# Design review: a minibinder for a Robinsoniella carrier domain-containing protein

The target was the carrier domain-containing protein from Robinsoniella sp. RHS.

Target sequence: MEGVIGMYERKEIYSIIRNILRTLFGDDYTECDFDSIGENDRIDDLFEVNSIMAIQIIVCFENEMEFELEDEDLTQETVTSLKNLAECYYQRKGNKELT

Starting binder sequence: SPEIARLVRKARGQLADLDRYLREMARDNARLREAAHQELLRDLHAFLRGVNQVIKEQHFSGAELAEIKREVQEVIGEFNDVNDLIAAFAAANS

The predicted pose of the binder on its target:
Amino acid sequence: MEGVIGMYERKEIYSIIRNILRTLFGDDYTECDFDSIGENDRIDDLFEVNSIMAIQIIVCFENEMEFELEDEDLTQETVTSLKNLAECYYQRKGNKELT
Amino acid sequence: SPEIARLVRKARGQLADLDRYLREMARDNARLREAAHQELLRDLHAFLRGVNQVIKEQHFSGAELAEIKREVQEVIGEFNDVNDLIAAFAAANS
């Protein structure tokens, strides 16, 4: 578990998310350059992502980052972009640190 | 793994409860359908996190992990079926 100030740098988070997407979608999207996915690229435009797939992405992210999102984060909107998912991480780690 | 089997049975029981509820409430408004969708996603989240925890805590062979992954994919498919049912109710009432 990272400490209060030892949160991941944003570029590290983006690399982690790109690897998650590669794991989940790589077999079906063999021509995708996962390393080139930009922070604001819509993940649901690049891949077929319904709400069930969104939860799979979320759980992979929680596992890699060793944290847990809240119930209100369990939605397709959470995984619309690398930036949005990373912001959820910062918000929950910041909130956990305040309590 | 008996722990994985327990998680699978719990998830399937939750899906059966939701399916019955949705069918009984076929005349339901949009708020009830949104509540069912939110519960579906919470139940899937709990299931997948539970499986990850068991895998972390126990030592499974490659063959055992392959079987677990196969079972997990079957359960995810069942969650997709219920999700499709919720979507069909929304379309029928729009």
């Amino acid at each position: 578990m990272e400490g209060v100030i030892g949160m991941y740098e944003r570029k590290e988070i983006y690399s982690i998310i790109r690897n998650i997407l590669r794991t989940l979608f790589g077999d079906d999207y063999t021509e995708c350059d996962f390393d080139s996915i930009g922070e604001n690229d819509r993940i649901d435009d690049l891949f077929e992502v319904n709400s069930i797939m969104a939860i799979q992405i979320i759980v992979c992210f929680e596992n890699e980052m060793e944290f847990e999102l809240e119930d209100e984060d369990l939605t397709q909107e959470t995984v619309t972009s690398l930036k949005n998912l990373a912001e959820c991480y910062y918000q929950r780690k910041g909130n956990k640190e305040l309590t | 793994s008996p722990e994985i089997a327990r998680l699978v049975r719990k998830a399937r029981g939750q899906l059966a409860d939701l399916d019955r509820y949705l069918r009984e409430m076929a005349r339901d408004n949009a708020r009830l359908r949104e509540a069912a969708h939110q519960e579906l996603l919470r139940d899937l989240h709990a299931f997948l996190r539970g499986v990850n925890q068991v895998i972390k805590e126990q030592h499974f062979s490659g063959a055992e992990l392959a079987e677990i992954k196969r079972e997990v994919q079957e359960v995810i498919g069942e969650f997709n079926d219920v999700n499709d049912l919720i979507a069909a109710f929304a379309a029928a009432n729009s």

The structures and binding effects described here, however plausible, were predicted and not measured.

## Round 1: L40E/L48F

With L40E/L48F, predicted binding suffered badly. Binder Leu40 had rested against target Ile52, and binder Leu48 against target Gln56 and Val59, but the variant could not be placed reliably. A charge beside isoleucine or an oversized ring could each have been responsible. Neither mutation was kept.

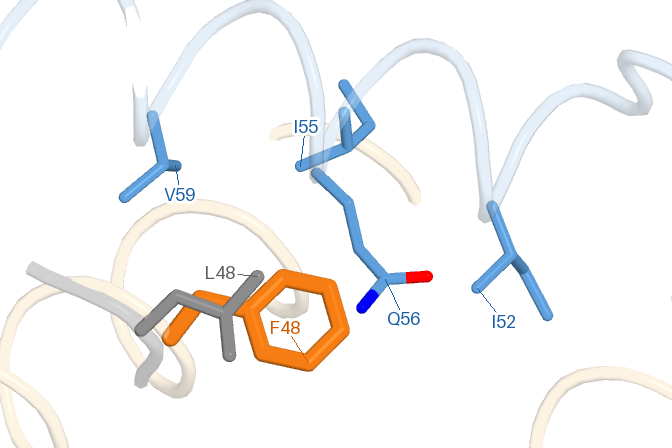
L48F near target Ile52, Ile55, Gln56 and Val59, with the old side chain gray, the new one orange and target residues blue. In every panel, a dashed line is a polar contact in that particular model; only those that persist from model to model count as bonds in the text.

## Round 2: D43L

What D43L did to predicted binding, relative to the incumbent, was essentially nothing. Neither aspartate nor leucine at this site on the binder's second helix held a contact with the target, which probably explained the indifference. The starting design stayed.

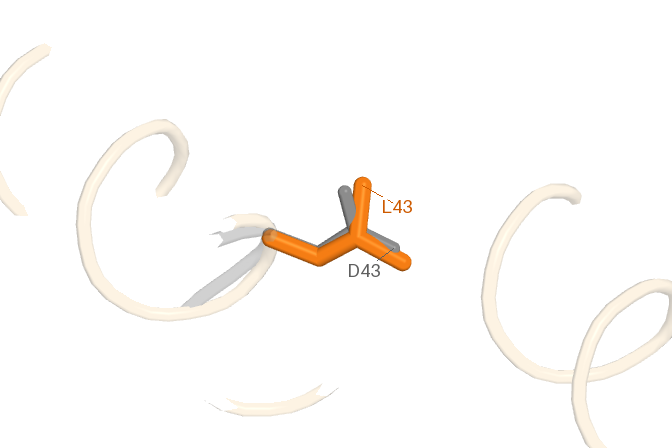
D43L, with no target residue close enough to draw.

## Round 3: L15A/D43N

Swapping in L15A/D43N gave a stronger predicted binder, which became the incumbent. Binder positions 15, on the first helix, and 43 made no lasting target contact before or after, so the contacts did not explain the gain. An indirect effect on the fold was possible, but neither mutation could be credited alone.

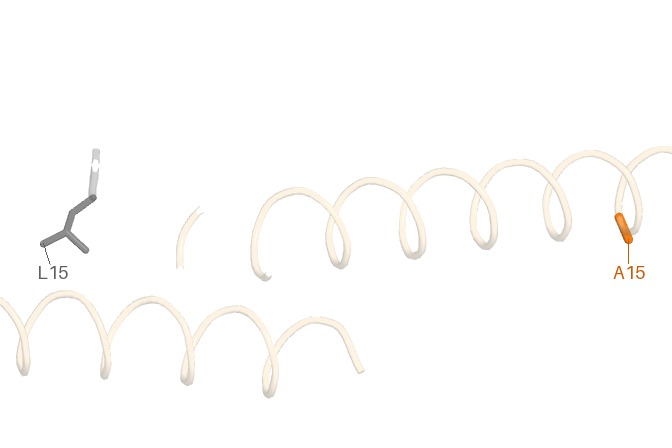
L15A, with the old binder laid onto the new pose and no target residue near enough to draw.

## Round 4: R49H

Under R49H, modelled binding suffered. Binder Arg49 had formed salt bridges with target Glu62 and Glu68, hydrogen-bonded to the target's Phe67 backbone and leaned on its Val59. Histidine only touched Glu68. Shorter and mostly uncharged, it seemed unable to span this acidic patch, and arginine was retained.

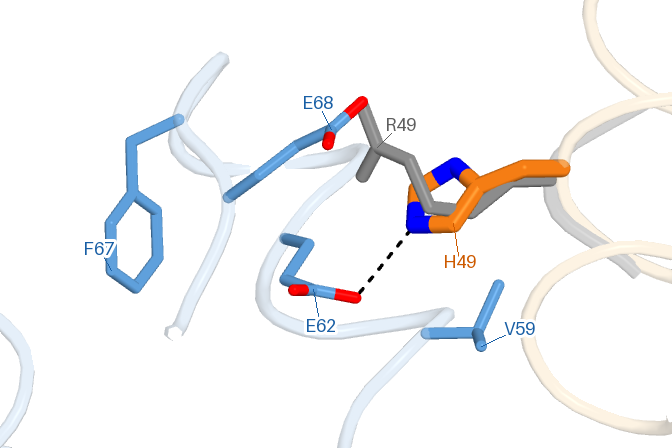
R49H beside target Val59, Glu62, Phe67 and Glu68.

## Round 5: L41Y

The effect of L41Y was to reduce predicted binding sharply. Tyrosine kept binder Leu41's contacts with target Ser51 and Ile55, added a hydrogen bond to that serine and reached target Leu74 and Thr75. However, binder His37 lost its own bond to the serine. The larger ring may have disturbed the fit despite touching more surface, and it was dropped.

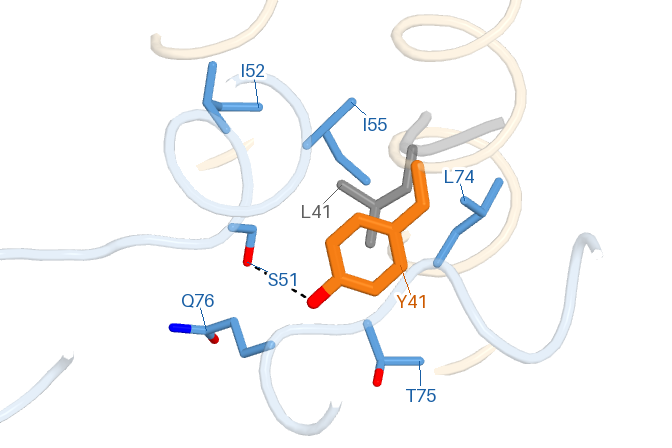
L41Y among target Ser51, Ile55, Leu74 and Thr75.

## Round 6: K56A/F79I

Introducing K56A/F79I left a weaker predicted binder, so the incumbent stood. Alanine removed binder Lys56's marginal contact with target Asn63. On the binder's third helix, Ile79 settled against target Ile52, which phenylalanine had only grazed. Losing either the lysine's reach or the ring's bulk might have outweighed that packing.

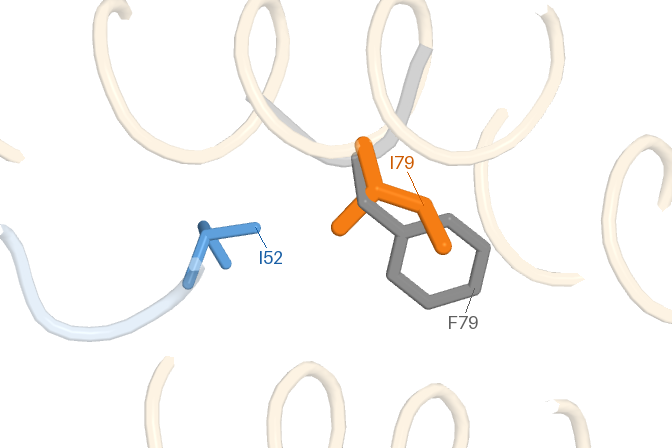
F79I next to target Ile52.

## Round 7: R42K/N80L

For R42K/N80L, computed binding suffered, and the pair was discarded. Binder Lys42 kept arginine's contact with target Asp71 and added a salt bridge. Binder Leu80 still lay against target Ile52 but could not make asparagine's hydrogen bond to target Asn50. That loss seemed the likelier cause, although the mutations were not separated.

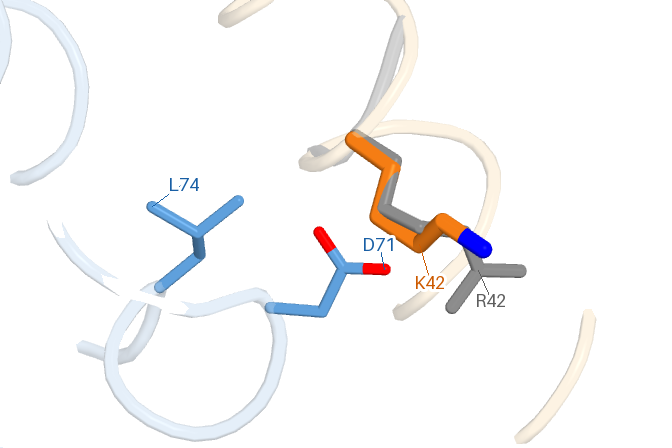
R42K near target Asp71 and Leu74.

## Round 8: H45L

What H45L did to predicted binding was improve it, and it was carried forward. Binder His45 had touched target Val59, Glu62 and Leu74, with a hydrogen bond to the glutamate. Leucine instead lay against target Ile55 and Leu74, plausibly a good hydrophobic match.

Neighbouring contacts shifted too. Binder Arg49 gained a hydrogen bond to the target's Leu69 backbone while losing its packing against target Val59 and Glu62. Binder Asn52 met target Asn63, and binder Arg42 left target Asp71.

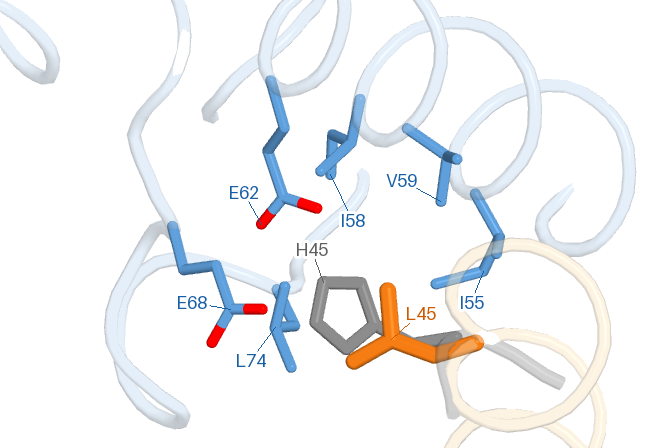
H45L among target Ile55, Val59, Glu62 and Leu74.

## Round 9: L44M/F79W

Swapping in L44M/F79W weakened expected binding, and neither was kept. Binder Met44 preserved leucine's contacts with target Ile52 and Ile55 and extended to target Gln56, while binder Trp79, like phenylalanine, merely brushed target Ile52. No lost contact explained the decline, though methionine's flexibility or tryptophan's bulk may have carried a cost.

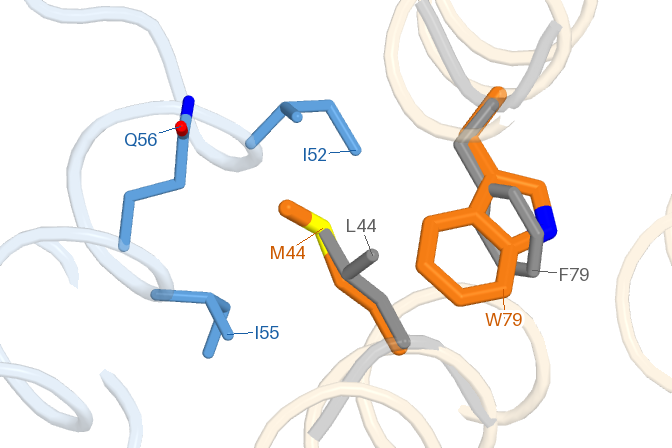
L44M/F79W near target Ile52, Ile55 and Gln56.

## Round 10: N83H

With N83H, predicted binding was about unchanged. At this third-helix site, histidine gave up asparagine's hydrogen bond to target Ser51, stayed against target Ile52 and added contact with target Asn50. The exchange appeared even, and the incumbent kept Asn83.

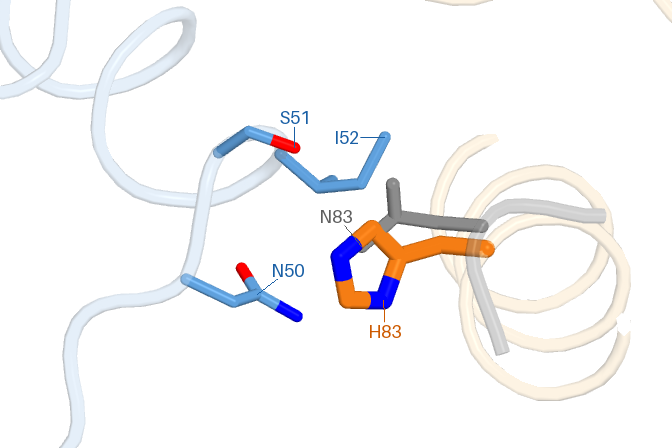
N83H beside target Asn50, Ser51 and Ile52.

## Round 11: L44M/R49Y

Relative to the incumbent, L44M/R49Y greatly reduced predicted binding and was rejected. No dependable complex emerged. Binder Leu44 had covered target Ile52 and Ile55, and binder Arg49 had paired with target Glu62 and Glu68. Tyrosine could not supply those salt bridges, a likely cost given round 4, although methionine may have contributed.

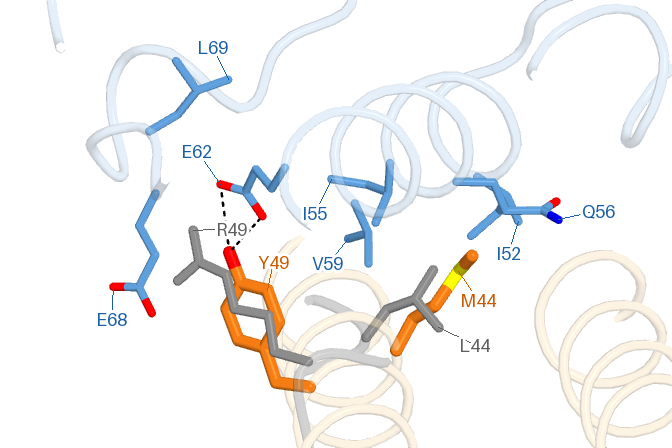
L44M/R49Y near target Ile52, Ile55, Glu62 and Glu68.

## Round 12: L44V/F79I

Substituting L44V/F79I left a roughly equal predicted binder, and the incumbent remained. Binder Val44 still reached target Ile52 and Ile55, and binder Ile79 moved against target Ile52. Elsewhere, binder Leu41 lost target Ile55, and binder Lys56 and Asn83 lost their hydrogen bonds to target Asn63 and Ser51, respectively. The new packing may have offset those losses.

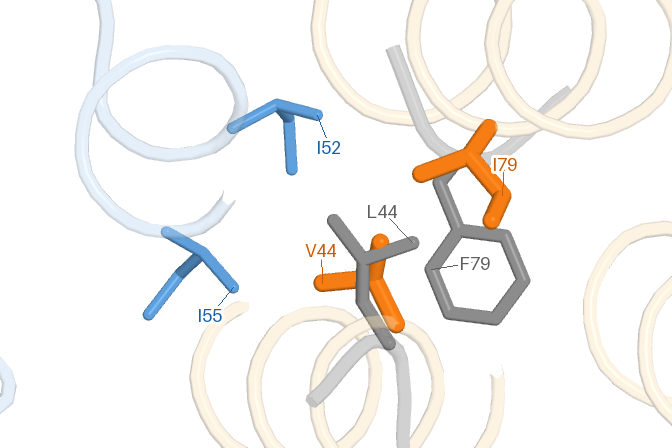
L44V/F79I beside target Ile52 and Ile55.

## Round 13: R31A

As for R31A, modelled binding was essentially unaffected. Neither arginine nor alanine at this second-helix position engaged the target steadily, suggesting that this charge mattered little. The mutation was not adopted.

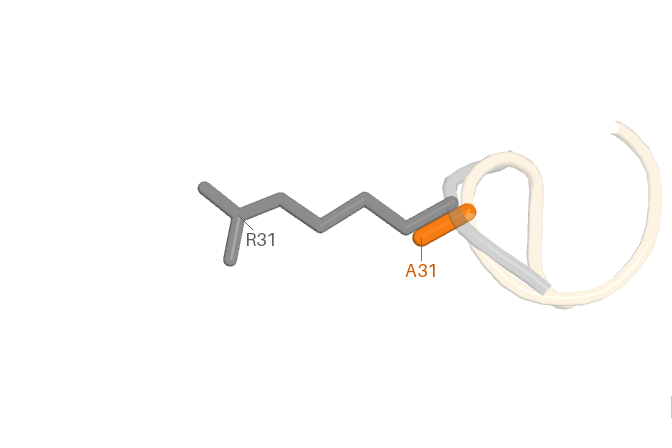
R31A, with no target residue within drawing range.

## Round 14: R49Y/N80M

What R49Y/N80M did to predicted binding was cut it severely, and the incumbent held. The variant had no trustworthy bound arrangement. It removed both the arginine that bridged target Glu62 and Glu68 and the amide that bonded to target Asn50. Either polar loss could have mattered, in line with rounds 4 and 7.

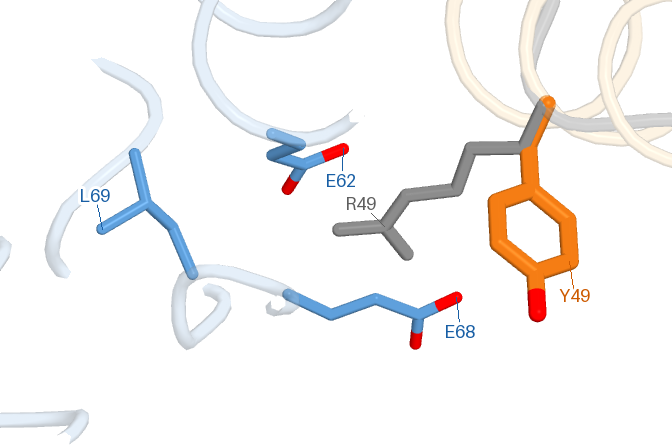
R49Y laid onto the earlier design's pose, near target Glu62, Glu68 and Leu69.

## Round 15: N52Y/K56H

Swapping in N52Y/K56H produced a comparable predicted binder and was not carried forward. On the second helix, binder Tyr52 kept asparagine's contact with target Asn63 and added target Val59, while binder His56 preserved lysine's hydrogen bond to target Asn63. This region apparently tolerated rings without rewarding them.

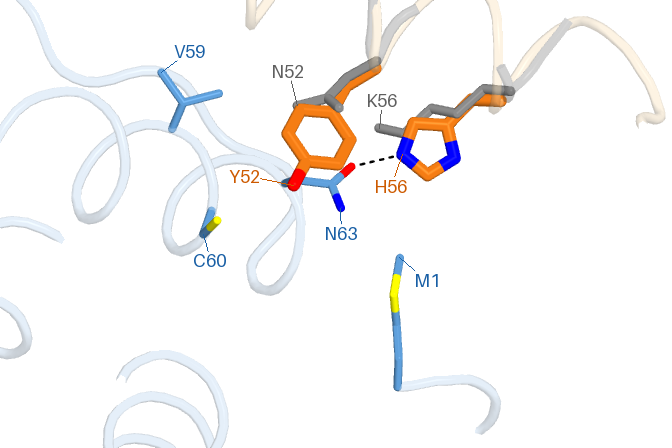
N52Y/K56H near target Met1, Val59, Cys60 and Asn63.

## Round 16: R49E

With R49E, computed binding suffered heavily. Binder Arg49's salt bridges and its bond to the target's Leu69 backbone gave way to a variant with no reliable placement. Glutamate was probably repelled by target Glu62 and Glu68, strengthening the case for a positive charge here. Arginine stayed.

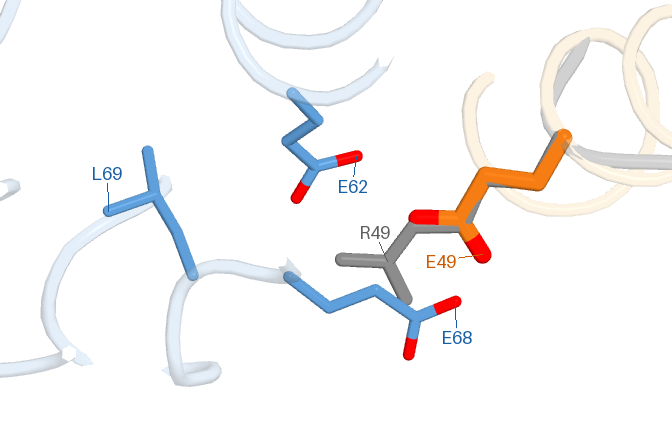
R49E laid onto the earlier design's pose, beside target Glu62, Glu68 and Leu69.

## Round 17: Q38R/L45H

The effect of Q38R/L45H was to improve predicted binding, making it the incumbent. Binder position 38, on the second helix, held no steady contact as either residue. Restored binder His45 left target Ile55, kept Leu74, and regained Val59 and its hydrogen bond to Glu62. Binder Arg49 again lay against target Val59 and Glu62, and its backbone partner switched from target Leu69 to Phe67. Binder Asn52 lost target Asn63.

Only Q38R distinguished this design from the round 3 incumbent, which pointed to a benefit from the arginine, perhaps through long-range attraction to the acidic target. Whether histidine or leucine suited it better was untested.

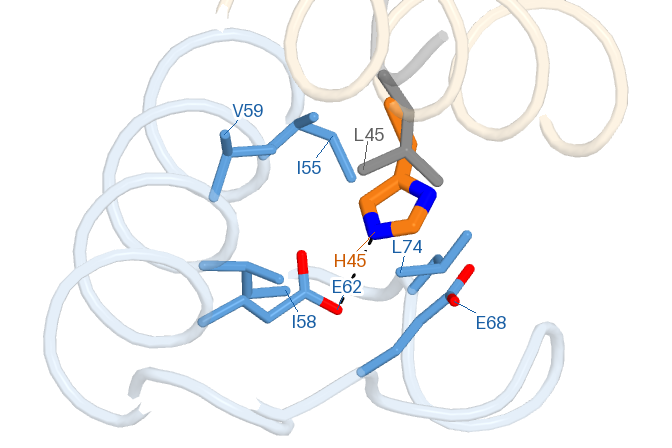
L45H among target Ile55, Val59, Glu62 and Leu74.

## Round 18: N83Y

Introducing N83Y left an about equally good predicted binder, and it was not kept. Like histidine earlier, tyrosine touched target Asn50 and Ile52 and gave up the hydrogen bond to target Ser51. Ring packing again seemed to compensate.

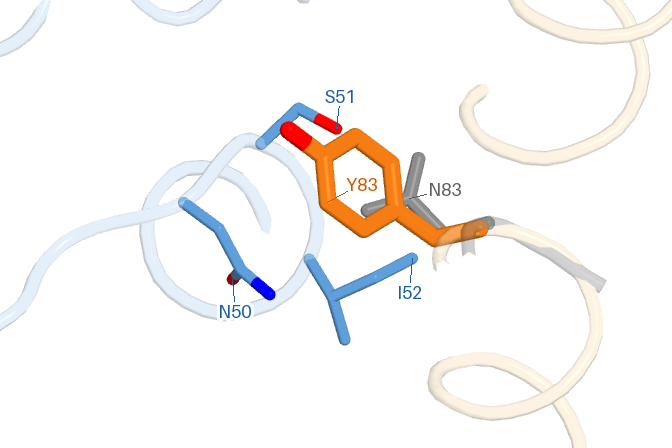
N83Y beside target Asn50, Ser51 and Ile52.

## Round 19: G13E/N83Y

For G13E/N83Y, expected binding was largely unaffected, and the incumbent stayed. Binder position 13, on the first helix, had no stable target contact as glycine or glutamate, and binder Tyr83 repeated its contacts with target Asn50 and Ile52. The added charge appeared to contribute little.

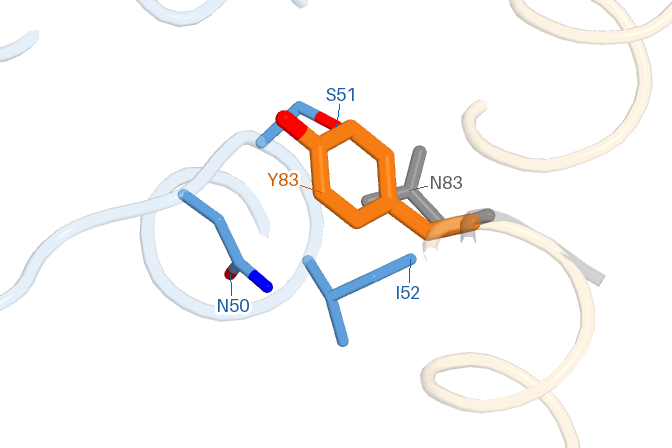
N83Y in the double mutant, near target Asn50, Ser51 and Ile52.

## What this target wants from a binder

The best design came from round 17. It carried L15A/Q38R/D43N and was predicted to bind far better than the start, with a confidently modelled interface, although none of those mutated residues contacted the target steadily.

Final binder sequence: SPEIARLVRKARGQAADLDRYLREMARDNARLREAAHRELLRNLHAFLRGVNQVIKEQHFSGAELAEIKREVQEVIGEFNDVNDLIAAFAAANS

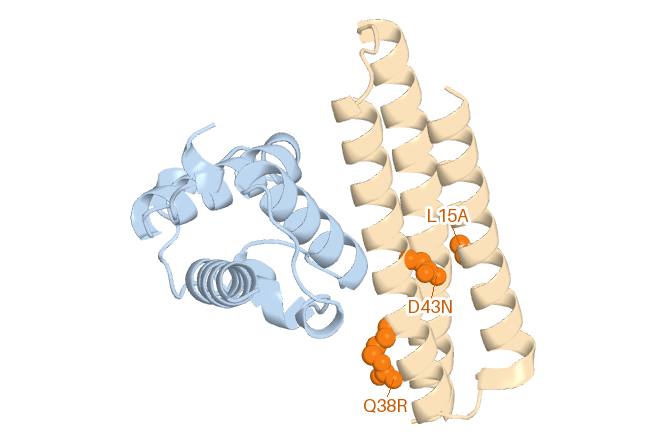
The final complex, with the target pale blue, the binder pale orange and side chains differing from the start as orange spheres.

The predictions favored moderately sized aliphatic side chains at binder positions 40, 41, 44 and 48, facing target Ile52, Ile55 and Val59. All remained leucine. The clearest preference was for binder Arg49, long and positive, against target Glu62 and Glu68. Binder position 45 accommodated either hydrogen-bonding histidine or hydrophobic leucine.

Around that core, the favored design kept hydrogen bonds from binder His37 and Asn83 to target Ser51 and from binder Asn80 to target Asn50. Binder Arg42 formed a salt bridge with target Asp71, and binder Ile76 rested on target Gln56. Binder position 83 also accepted rings.

The predictions disfavored histidine or glutamate at binder position 49 and tyrosine at 41. Evidence against tyrosine at 49, charge at 40, phenylalanine at 48, methionine at 44, tryptophan at 79, alanine at 56 and nonpolar residues at 80 came only from paired mutations. Extra contacts alone were a poor guide to better predicted binding.